Target, a helicase associated domain protein from Streptomyces: MQLLELFLHRHGRAPTARETLRVDGDTVQIGAWLAKARTKHRADGLPDEHASLVAALFDGDWTNDTAQPVALV

Starting antibody Fv, with heavy (HC) and light (LC) chains each numbered sequentially: VH: QVQLQQPGAELVKPGASVKLSCKASGYTFTKHIMNWVKQRPGQGLEWIGNISPLSGSTNYNEKFKRKATLTVDTSSSTAYMQLSSLTSDDSAVYYCVRSEIPAIALRYWGQGTLVTVSA VL: DIVMTQAAPSVSVTPGESVSISCRSSKSVVDSGDIILLYWFLQRPGQSPQLLIYRASDRASGVPDRFSGSGSGTAFTLRISRVEAEDVGVYYCLQGIDLSYTFGAGTKLELK

A model of the two together, with the target as the first chain:
Amino acid sequence: MQLLELFLHRHGRAPTARETLRVDGDTVQIGAWLAKARTKHRADGLPDEHASLVAALFDGDWTNDTAQPVALV
Amino acid sequence: QVQLQQPGAELVKPGASVKLSCKASGYTFTKHIMNWVKQRPGQGLEWIGNISPLSGSTNYNEKFKRKATLTVDTSSSTAYMQLSSLTSDDSAVYYCVRSEIPAIALRYWGQGTLVTVSA
Amino acid sequence: DIVMTQAAPSVSVTPGESVSISCRSSKSVVDSGDIILLYWFLQRPGQSPQLLIYRASDRASGVPDRFSGSGSGTAFTLRISRVEAEDVGVYYCLQGIDLSYTFGAGTKLELK
């Protein structure tokens, strides 16, 4: 979750499923994580707390692959 | 016209705590990460940590993890840093600094607050 | 932790000429999509630091084109052409690839 926010701040967009994030010497599969979270949510398998935190980062329906992060001013 | 307003100075006693404020204006406070930077007189810059006003998530430089506590008040668009157990080593200028998306760390700097720790 | 090294504590330059300032990182500062999280700042005497360069080579808004950044991986250079009196100050590099950001120690630019 916190690492998704880092990706959004670095790139200004959501990761695609194959994209990664390099941080603290590690490579994080952030795109795969988001894809899994979207799949889990569509199946009602994502805890409400997690779903709410992810939803806060996007304008509109975050489960769409084309969802954009909240508008930047 | 992004502005980060900090008090100019704080005089504090050893062993006490101080809470430094950074009032943001000219942008949507929750959309940008706020950072804090220390500069001792005549010395270089040290990054202390940052906070996301959107999620409340924090990251700290390990050196400052037991010294500084970062918080925000989104209703007043104000970021805070509390410094605890003050010693003379904490005497410095403390800047709040806003990042910008995409990929711009430390874009907009406040004027800094001079903290002087004196008996 | 990533160590940022600016080997020269100071450099001197004649007004109107060019100077380069070096910064090395102990580890790569490159993220996915080849985003280089390397920054340059200038602190003029008595002022807050000012962002000059982000992503190793991109100028921040309002920064003259006589400032340019280059480099890759772990070795980076800030070049200042046609140096003016207002360029005097301390130049810092910063890495932003880790959660804990790290500044170099700074390089002071002086006029001859």
């Amino acid at each position: 979750m916190q690492l998704l926010e880092l990706f959004l701040h670095r790139h200004g967009r959501a990761p695609t499923a194959r994209e990664t994030l390099r941080v603290d010497g590690d490579t994080v599969q952030i795109g795969a994580w988001l894809a899994k979270a979207r799949t889990k949510h569509r199946a009602d398998g994502l805890p409400d707390e997690h779903a709410s935190l992810v939803a806060a980062l996007f304008d509109g329906d975050w489960t769409n692959d084309t969802a954009q992060p909240v508008a930047l001013v | 016209q992004v502005q980060l307003q900090q008090p100019g100075a704080e005089l504090v006693k050893p062993g006490a705590s101080v809470k430094l404020s950074c009032k943001a204006s000219g942008y949507t406070f929750t959309k940008h990460i706020m950072n804090w930077v220390k500069q001792r007189p005549g010395q270089g810059l040290e990054w202390i940590g940052n906070i996301s006003p959107l999620s409340g998530s924090t990251n700290y430089n390990e050196k400052f993890k037991r010294k500084a506590t970062l918080t925000v008040d989104t209703s007043s668009s104000t970021a805070y840093m509390q410094l605890s157990s003050l010693t003379s080593d904490d005497s410095a200028v403390y800047y709040c600094v806003r990042s910008e998306i995409p990929a711009i760390a430390l874009r907009y700097w406040g004027q800094g607050t001079l903290v002087t720790v004196s008996a | 932790d990533i160590v940022m090294t600016q080997a020269a504590p100071s450099v001197s330059v004649t007004p109107g000429e060019s100077v380069s300032i070096s910064c090395r990182s102990s580890k790569s500062v490159v993220d996915s999509g080849d985003i280089i999280l390397l920054y340059w700042f200038l602190q003029r005497p008595g002022q807050s630091p000012q962002l000059l360069i982000y992503r190793a080579s991109d100028r921040a808004s309002g920064v003259p084109d006589r400032f340019s950044g280059s480099g890759s991986g772990t070795a980076f250079t800030l070049r200042i052409s046609r140096v003016e009196a207002e360029d005097v100050g301390v130049y810092y590099c910063l890495q932003g690839i880790d959660l804990s950001y790290t500044f170099g120690a700074g390089t002071k630019l002086e006029l001859k």

All structures and binding outcomes here are predictions, with no measurements behind them.

## Candidate 1

Problem: What does mutating I to N at HC position 101, in CDR-H3, do?

Solution: Predicted affinity is far lower, so the starting design remains the baseline. The isoleucine packs against target H9, while asparagine yields no reliable pose. This spot probably needs a nonpolar side chain.

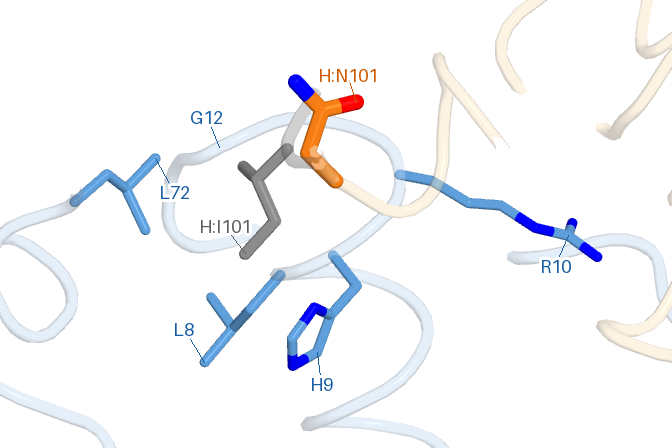
HC I101N overlaid on the earlier pose near target H9 and L72, with the old side chain gray, the new orange and target residues blue. Only one of the repeated predictions is pictured each time, with dashes for its possible hydrogen bonds; the text counts only contacts that most of the models share.

## Candidate 2

Problem: How does S to G at HC position 52, in CDR-H2, fare?

Solution: It is expected to be a weaker binder and is dropped. Serine hydrogen-bonds to target E5. Glycine has no hydroxyl to offer, which may be why the model cannot place the antibody confidently.

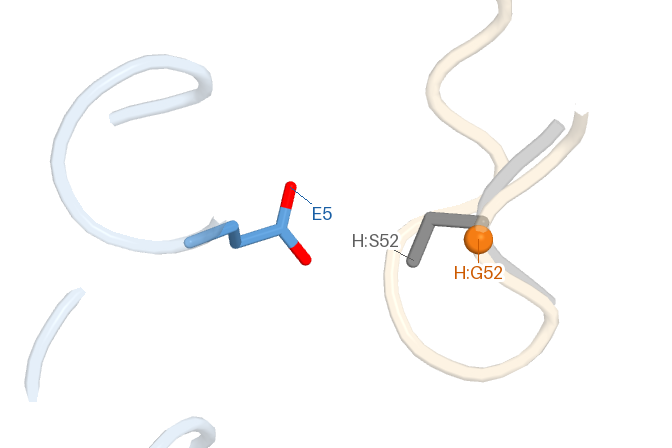
HC S52G beside target E5.

## Candidate 3

Problem: What follows from A to G at HC position 103, in CDR-H3?

Solution: Predicted affinity barely moves, and the baseline stands. Packing against target R10 disappears, but backbone hydrogen bonds to target H9 and R10 persist, suggesting that the main chain matters more than the methyl group.

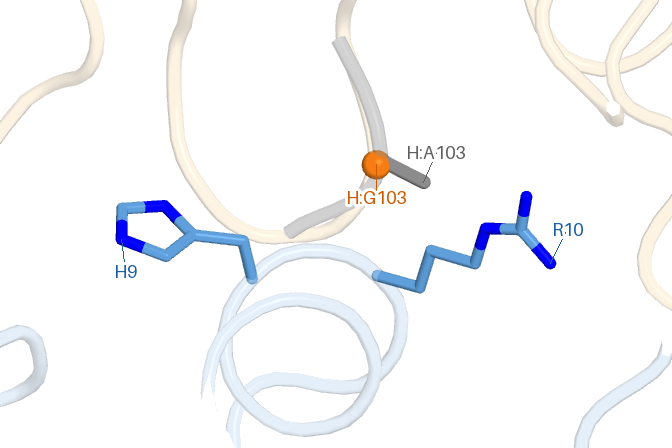
HC A103G with target H9 and R10.

## Candidate 4

Problem: What happens with I to L at LC position 35, in CDR-L1?

Solution: Predicted affinity increases greatly, making this the new baseline. Isoleucine rests against target H11, whereas leucine also reaches target R10. Branching farther from the backbone seems to fit this helical patch better.

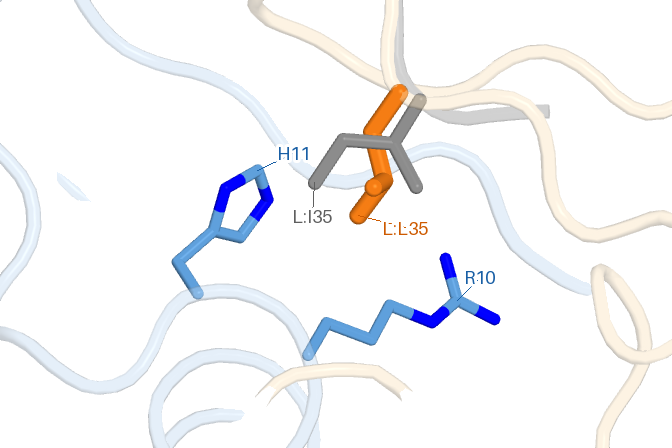
LC I35L with target R10 and H11.

## Candidate 5

Problem: How does N to P at HC position 59, in CDR-H2, compare?

Solution: By the model, it is more likely to bind, and it becomes the baseline. Either residue only grazes target Q2, but nearby HC S57 gains a hydrogen bond to Q2. Proline's rigidity may help position the loop.

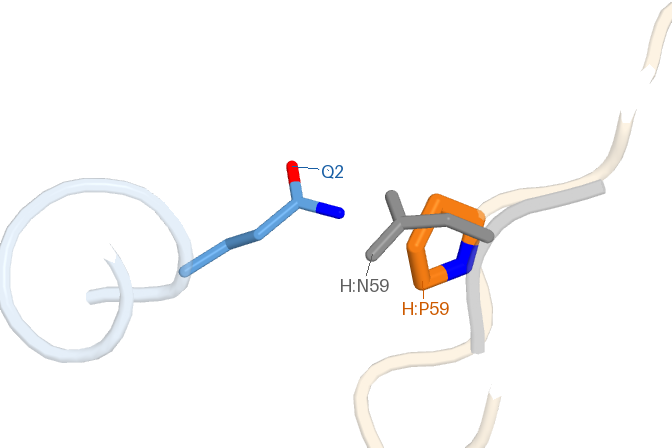
HC N59P near target Q2.

## Candidate 6

Problem: What about P to V at HC position 53, also in CDR-H2?

Solution: This is expected to be a stronger binder, so valine joins the baseline. Neither residue touches the target consistently. However, HC L54 now packs against target V70, and HC S55 against target M1 and E5, suggesting that the loop settles differently.

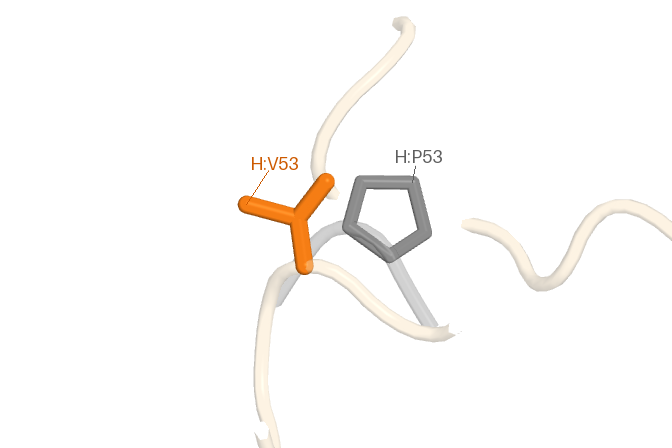
HC P53V, with no target residue close enough to draw.

## Candidate 7

Problem: What is the effect of A to D at HC position 103?

Solution: Predicted affinity decreases, and alanine stays. Both residues bond to the backbone of target H9 and pack against target R10, so the contacts do not explain the decline. Partly burying a charge without a salt bridge is one possible cost.

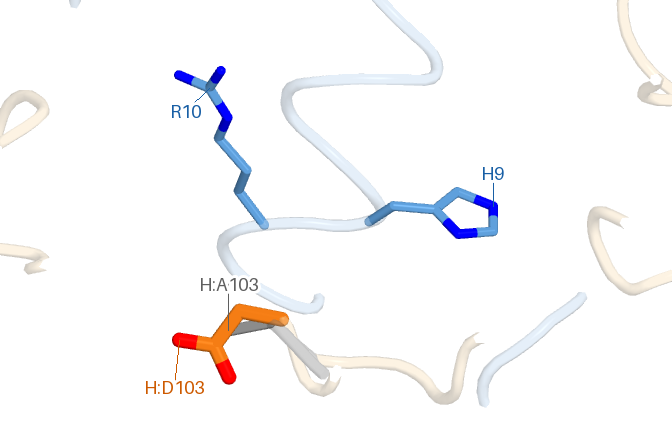
HC A103D with target H9 and R10.

## Candidate 8

Problem: How does the design respond to L to F at LC position 99, in CDR-L3?

Solution: It is far less likely to bind, by the model, and is set aside. Leucine packs against target Q2, V23 and D24, with a backbone hydrogen bond to D24. Phenylalanine keeps only V23, turning instead to target L6, R10 and L21. Despite some gains elsewhere, HC S55 loses its bond to target E5, so the bulky ring may shift the whole interface.

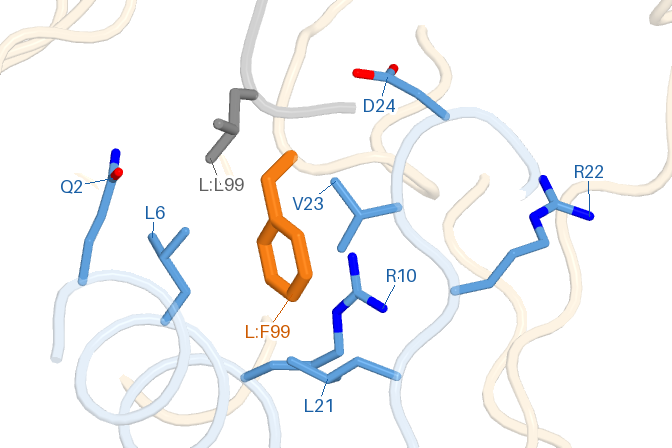
LC L99F among target Q2, L6, R10, L21, V23 and D24.

## Candidate 9

Problem: What comes of L to Y at LC position 37, in CDR-L1?

Solution: A much weaker binder is expected, so leucine is retained. Both pack against target R10. With tyrosine, LC S32 gains a hydrogen bond to target T20, but the HC loses packing against target E5, G12 and A71. The larger side chain may nudge the HC away.

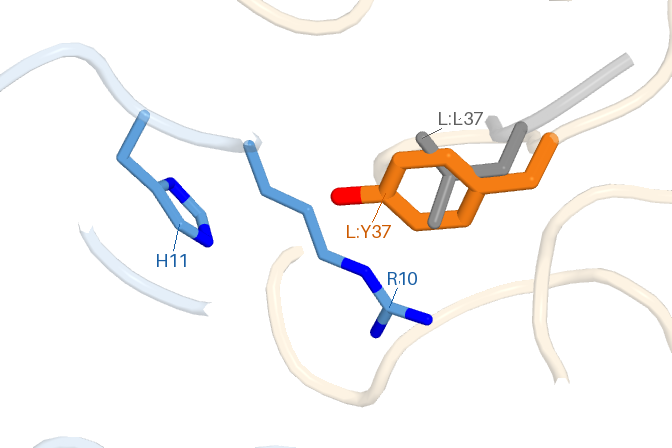
LC L37Y with target R10 and H11.

## Candidate 10

Problem: What does I to E at LC position 97, in CDR-L3, change?

Solution: Predicted affinity is lower, and the baseline holds. The backbone bond to target R10 survives, and packing against target R22 becomes a salt bridge. Yet LC D98 and L99 lose their hydrogen bonds to target D24, and HC P102 leaves target H11. These losses apparently outweigh the new charge pair.

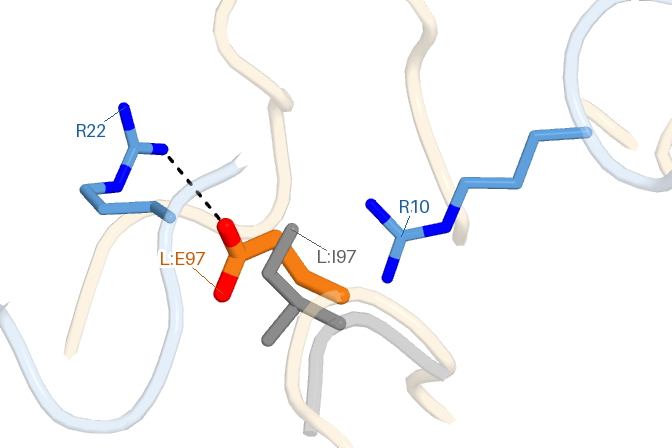
LC I97E with target R10 and R22.

## Candidate 11

Problem: Where does D to T at LC position 31, in CDR-L1, lead?

Solution: Predicted affinity decreases sharply, and the mutation is discarded. Aspartate packs against target R10, forms a salt bridge with it and hydrogen-bonds to the backbone of target R22. Neutral threonine gives no dependable pose, suggesting that the carboxylate is an anchor.

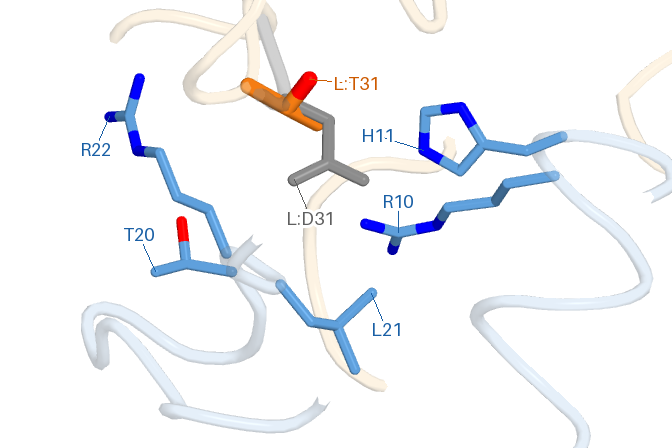
LC D31T overlaid on the earlier pose near target R10 and R22.

## Candidate 12

Problem: How does I to R at HC position 33, in CDR-H1, turn out?

Solution: The model finds it much less likely to bind, leaving the baseline unchanged. Isoleucine only brushes target E5 and H9, and arginine leaves the pose uncertain. Even with an acid nearby, there may be no room for a long, charged side chain.

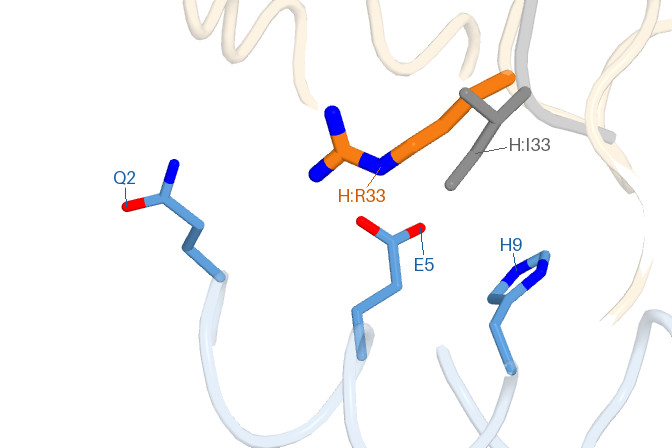
HC I33R overlaid on the earlier pose near target Q2, E5 and H9.

## Candidate 13

Problem: What results from S to R at HC position 52?

Solution: Predicted affinity is much lower, so serine remains. Arginine could in principle replace serine's hydrogen bond to target E5 with a salt bridge, but no trustworthy pose emerges. Together with the glycine result, this points to a small hydrogen-bond donor.

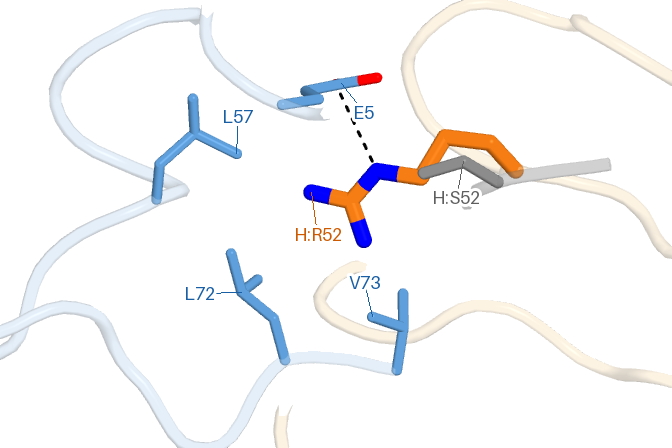
HC S52R with target E5, L57, L72 and V73.

## Candidate 14

Problem: How does I to M at LC position 97 perform?

Solution: Predicted affinity is about the same, and isoleucine is kept. Methionine preserves both the backbone bond to target R10 and the packing against target R22. Nonpolar contact seems to suit this position better than glutamate's charge.

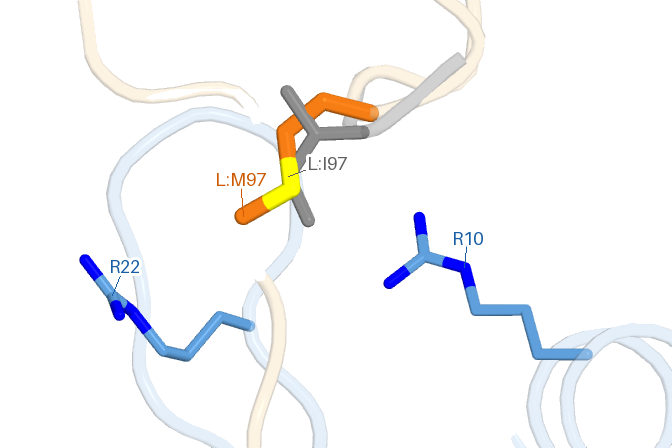
LC I97M with target R10 and R22.

## Candidate 15

Problem: What happens when I becomes A at HC position 101?

Solution: The candidate is expected to be a weaker binder and is not adopted. In this baseline, isoleucine packs against target H9, G12, P69, A71 and L72. Alanine reaches only H9, and HC H32 and S55 also lose packing. Considering asparagine too, both size and hydrophobicity appear to matter.

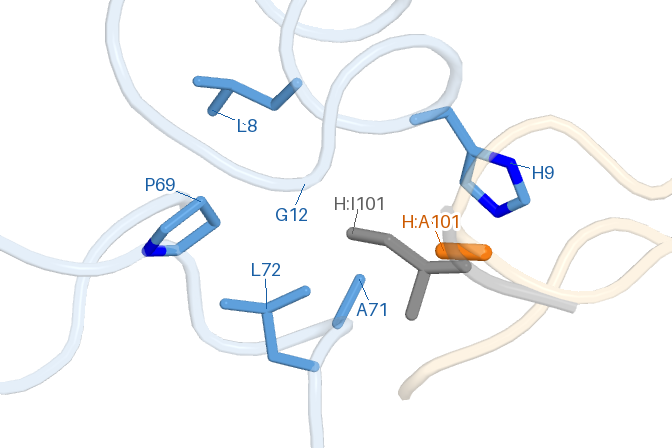
HC I101A among target H9, G12, P69, A71 and L72.

## Candidate 16

Problem: What does A to T at HC position 103 bring?

Solution: Predicted affinity is essentially unchanged, and the baseline stands. Threonine keeps the backbone bond to target H9 and trades packing against target R10 for a backbone bond to it. Small, uncharged residues seem interchangeable here.

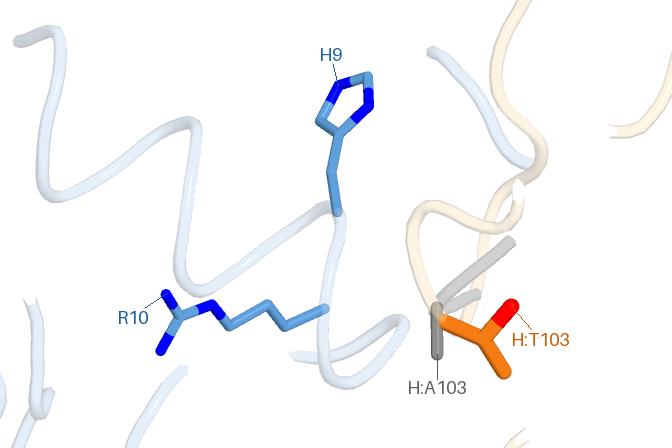
HC A103T with target H9 and R10.

## What the predictions favor

Candidate 6 is the best design, with a confidently modelled interface and far higher predicted affinity than the start. It carries I to L at LC position 35, N to P at HC position 59 and P to V at HC position 53.

Final sequences: VH: QVQLQQPGAELVKPGASVKLSCKASGYTFTKHIMNWVKQRPGQGLEWIGNISVLSGSTPYNEKFKRKATLTVDTSSSTAYMQLSSLTSDDSAVYYCVRSEIPAIALRYWGQGTLVTVSA VL: DIVMTQAAPSVSVTPGESVSISCRSSKSVVDSGDLILLYWFLQRPGQSPQLLIYRASDRASGVPDRFSGSGSGTAFTLRISRVEAEDVGVYYCLQGIDLSYTFGAGTKLELK

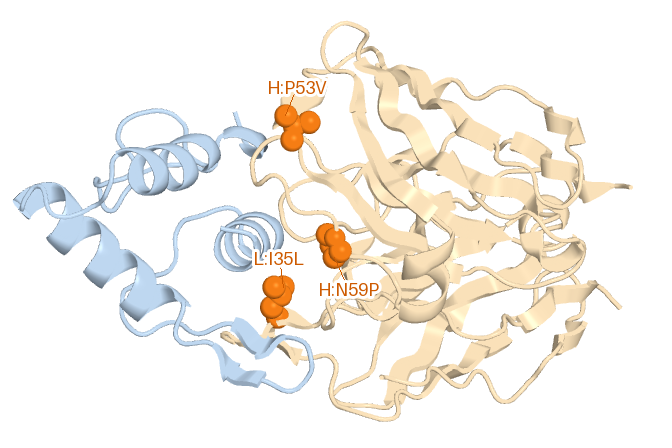
The final complex, with the target pale blue, the antibody pale orange and mutated side chains as orange spheres.

The predictions favor a binder centered on target H9, R10 and H11. Around R10, they prefer aspartate at LC 31 and leucine at LC 35 and 37, with backbone hydrogen bonds from LC 96 and 97. Target H9 takes a large aliphatic side chain at HC 101 and a backbone bond from a small, uncharged residue at HC 103.

On one flank, target R22 to D24 suit isoleucine or methionine at LC 97 and leucine at LC 99. On the other, target Q2 and E5 suit the serines at HC 52, 55 and 57, probably helped indirectly by HC V53 and P59.

The model disfavors aromatic replacements at LC 37 and 99, and smaller or polar ones at HC 101. It also argues against removing the LC 31 acid or HC 52 hydroxyl, and against adding charge at HC 33, 52 or 103 or at LC 97, even where an opposite charge lies close by.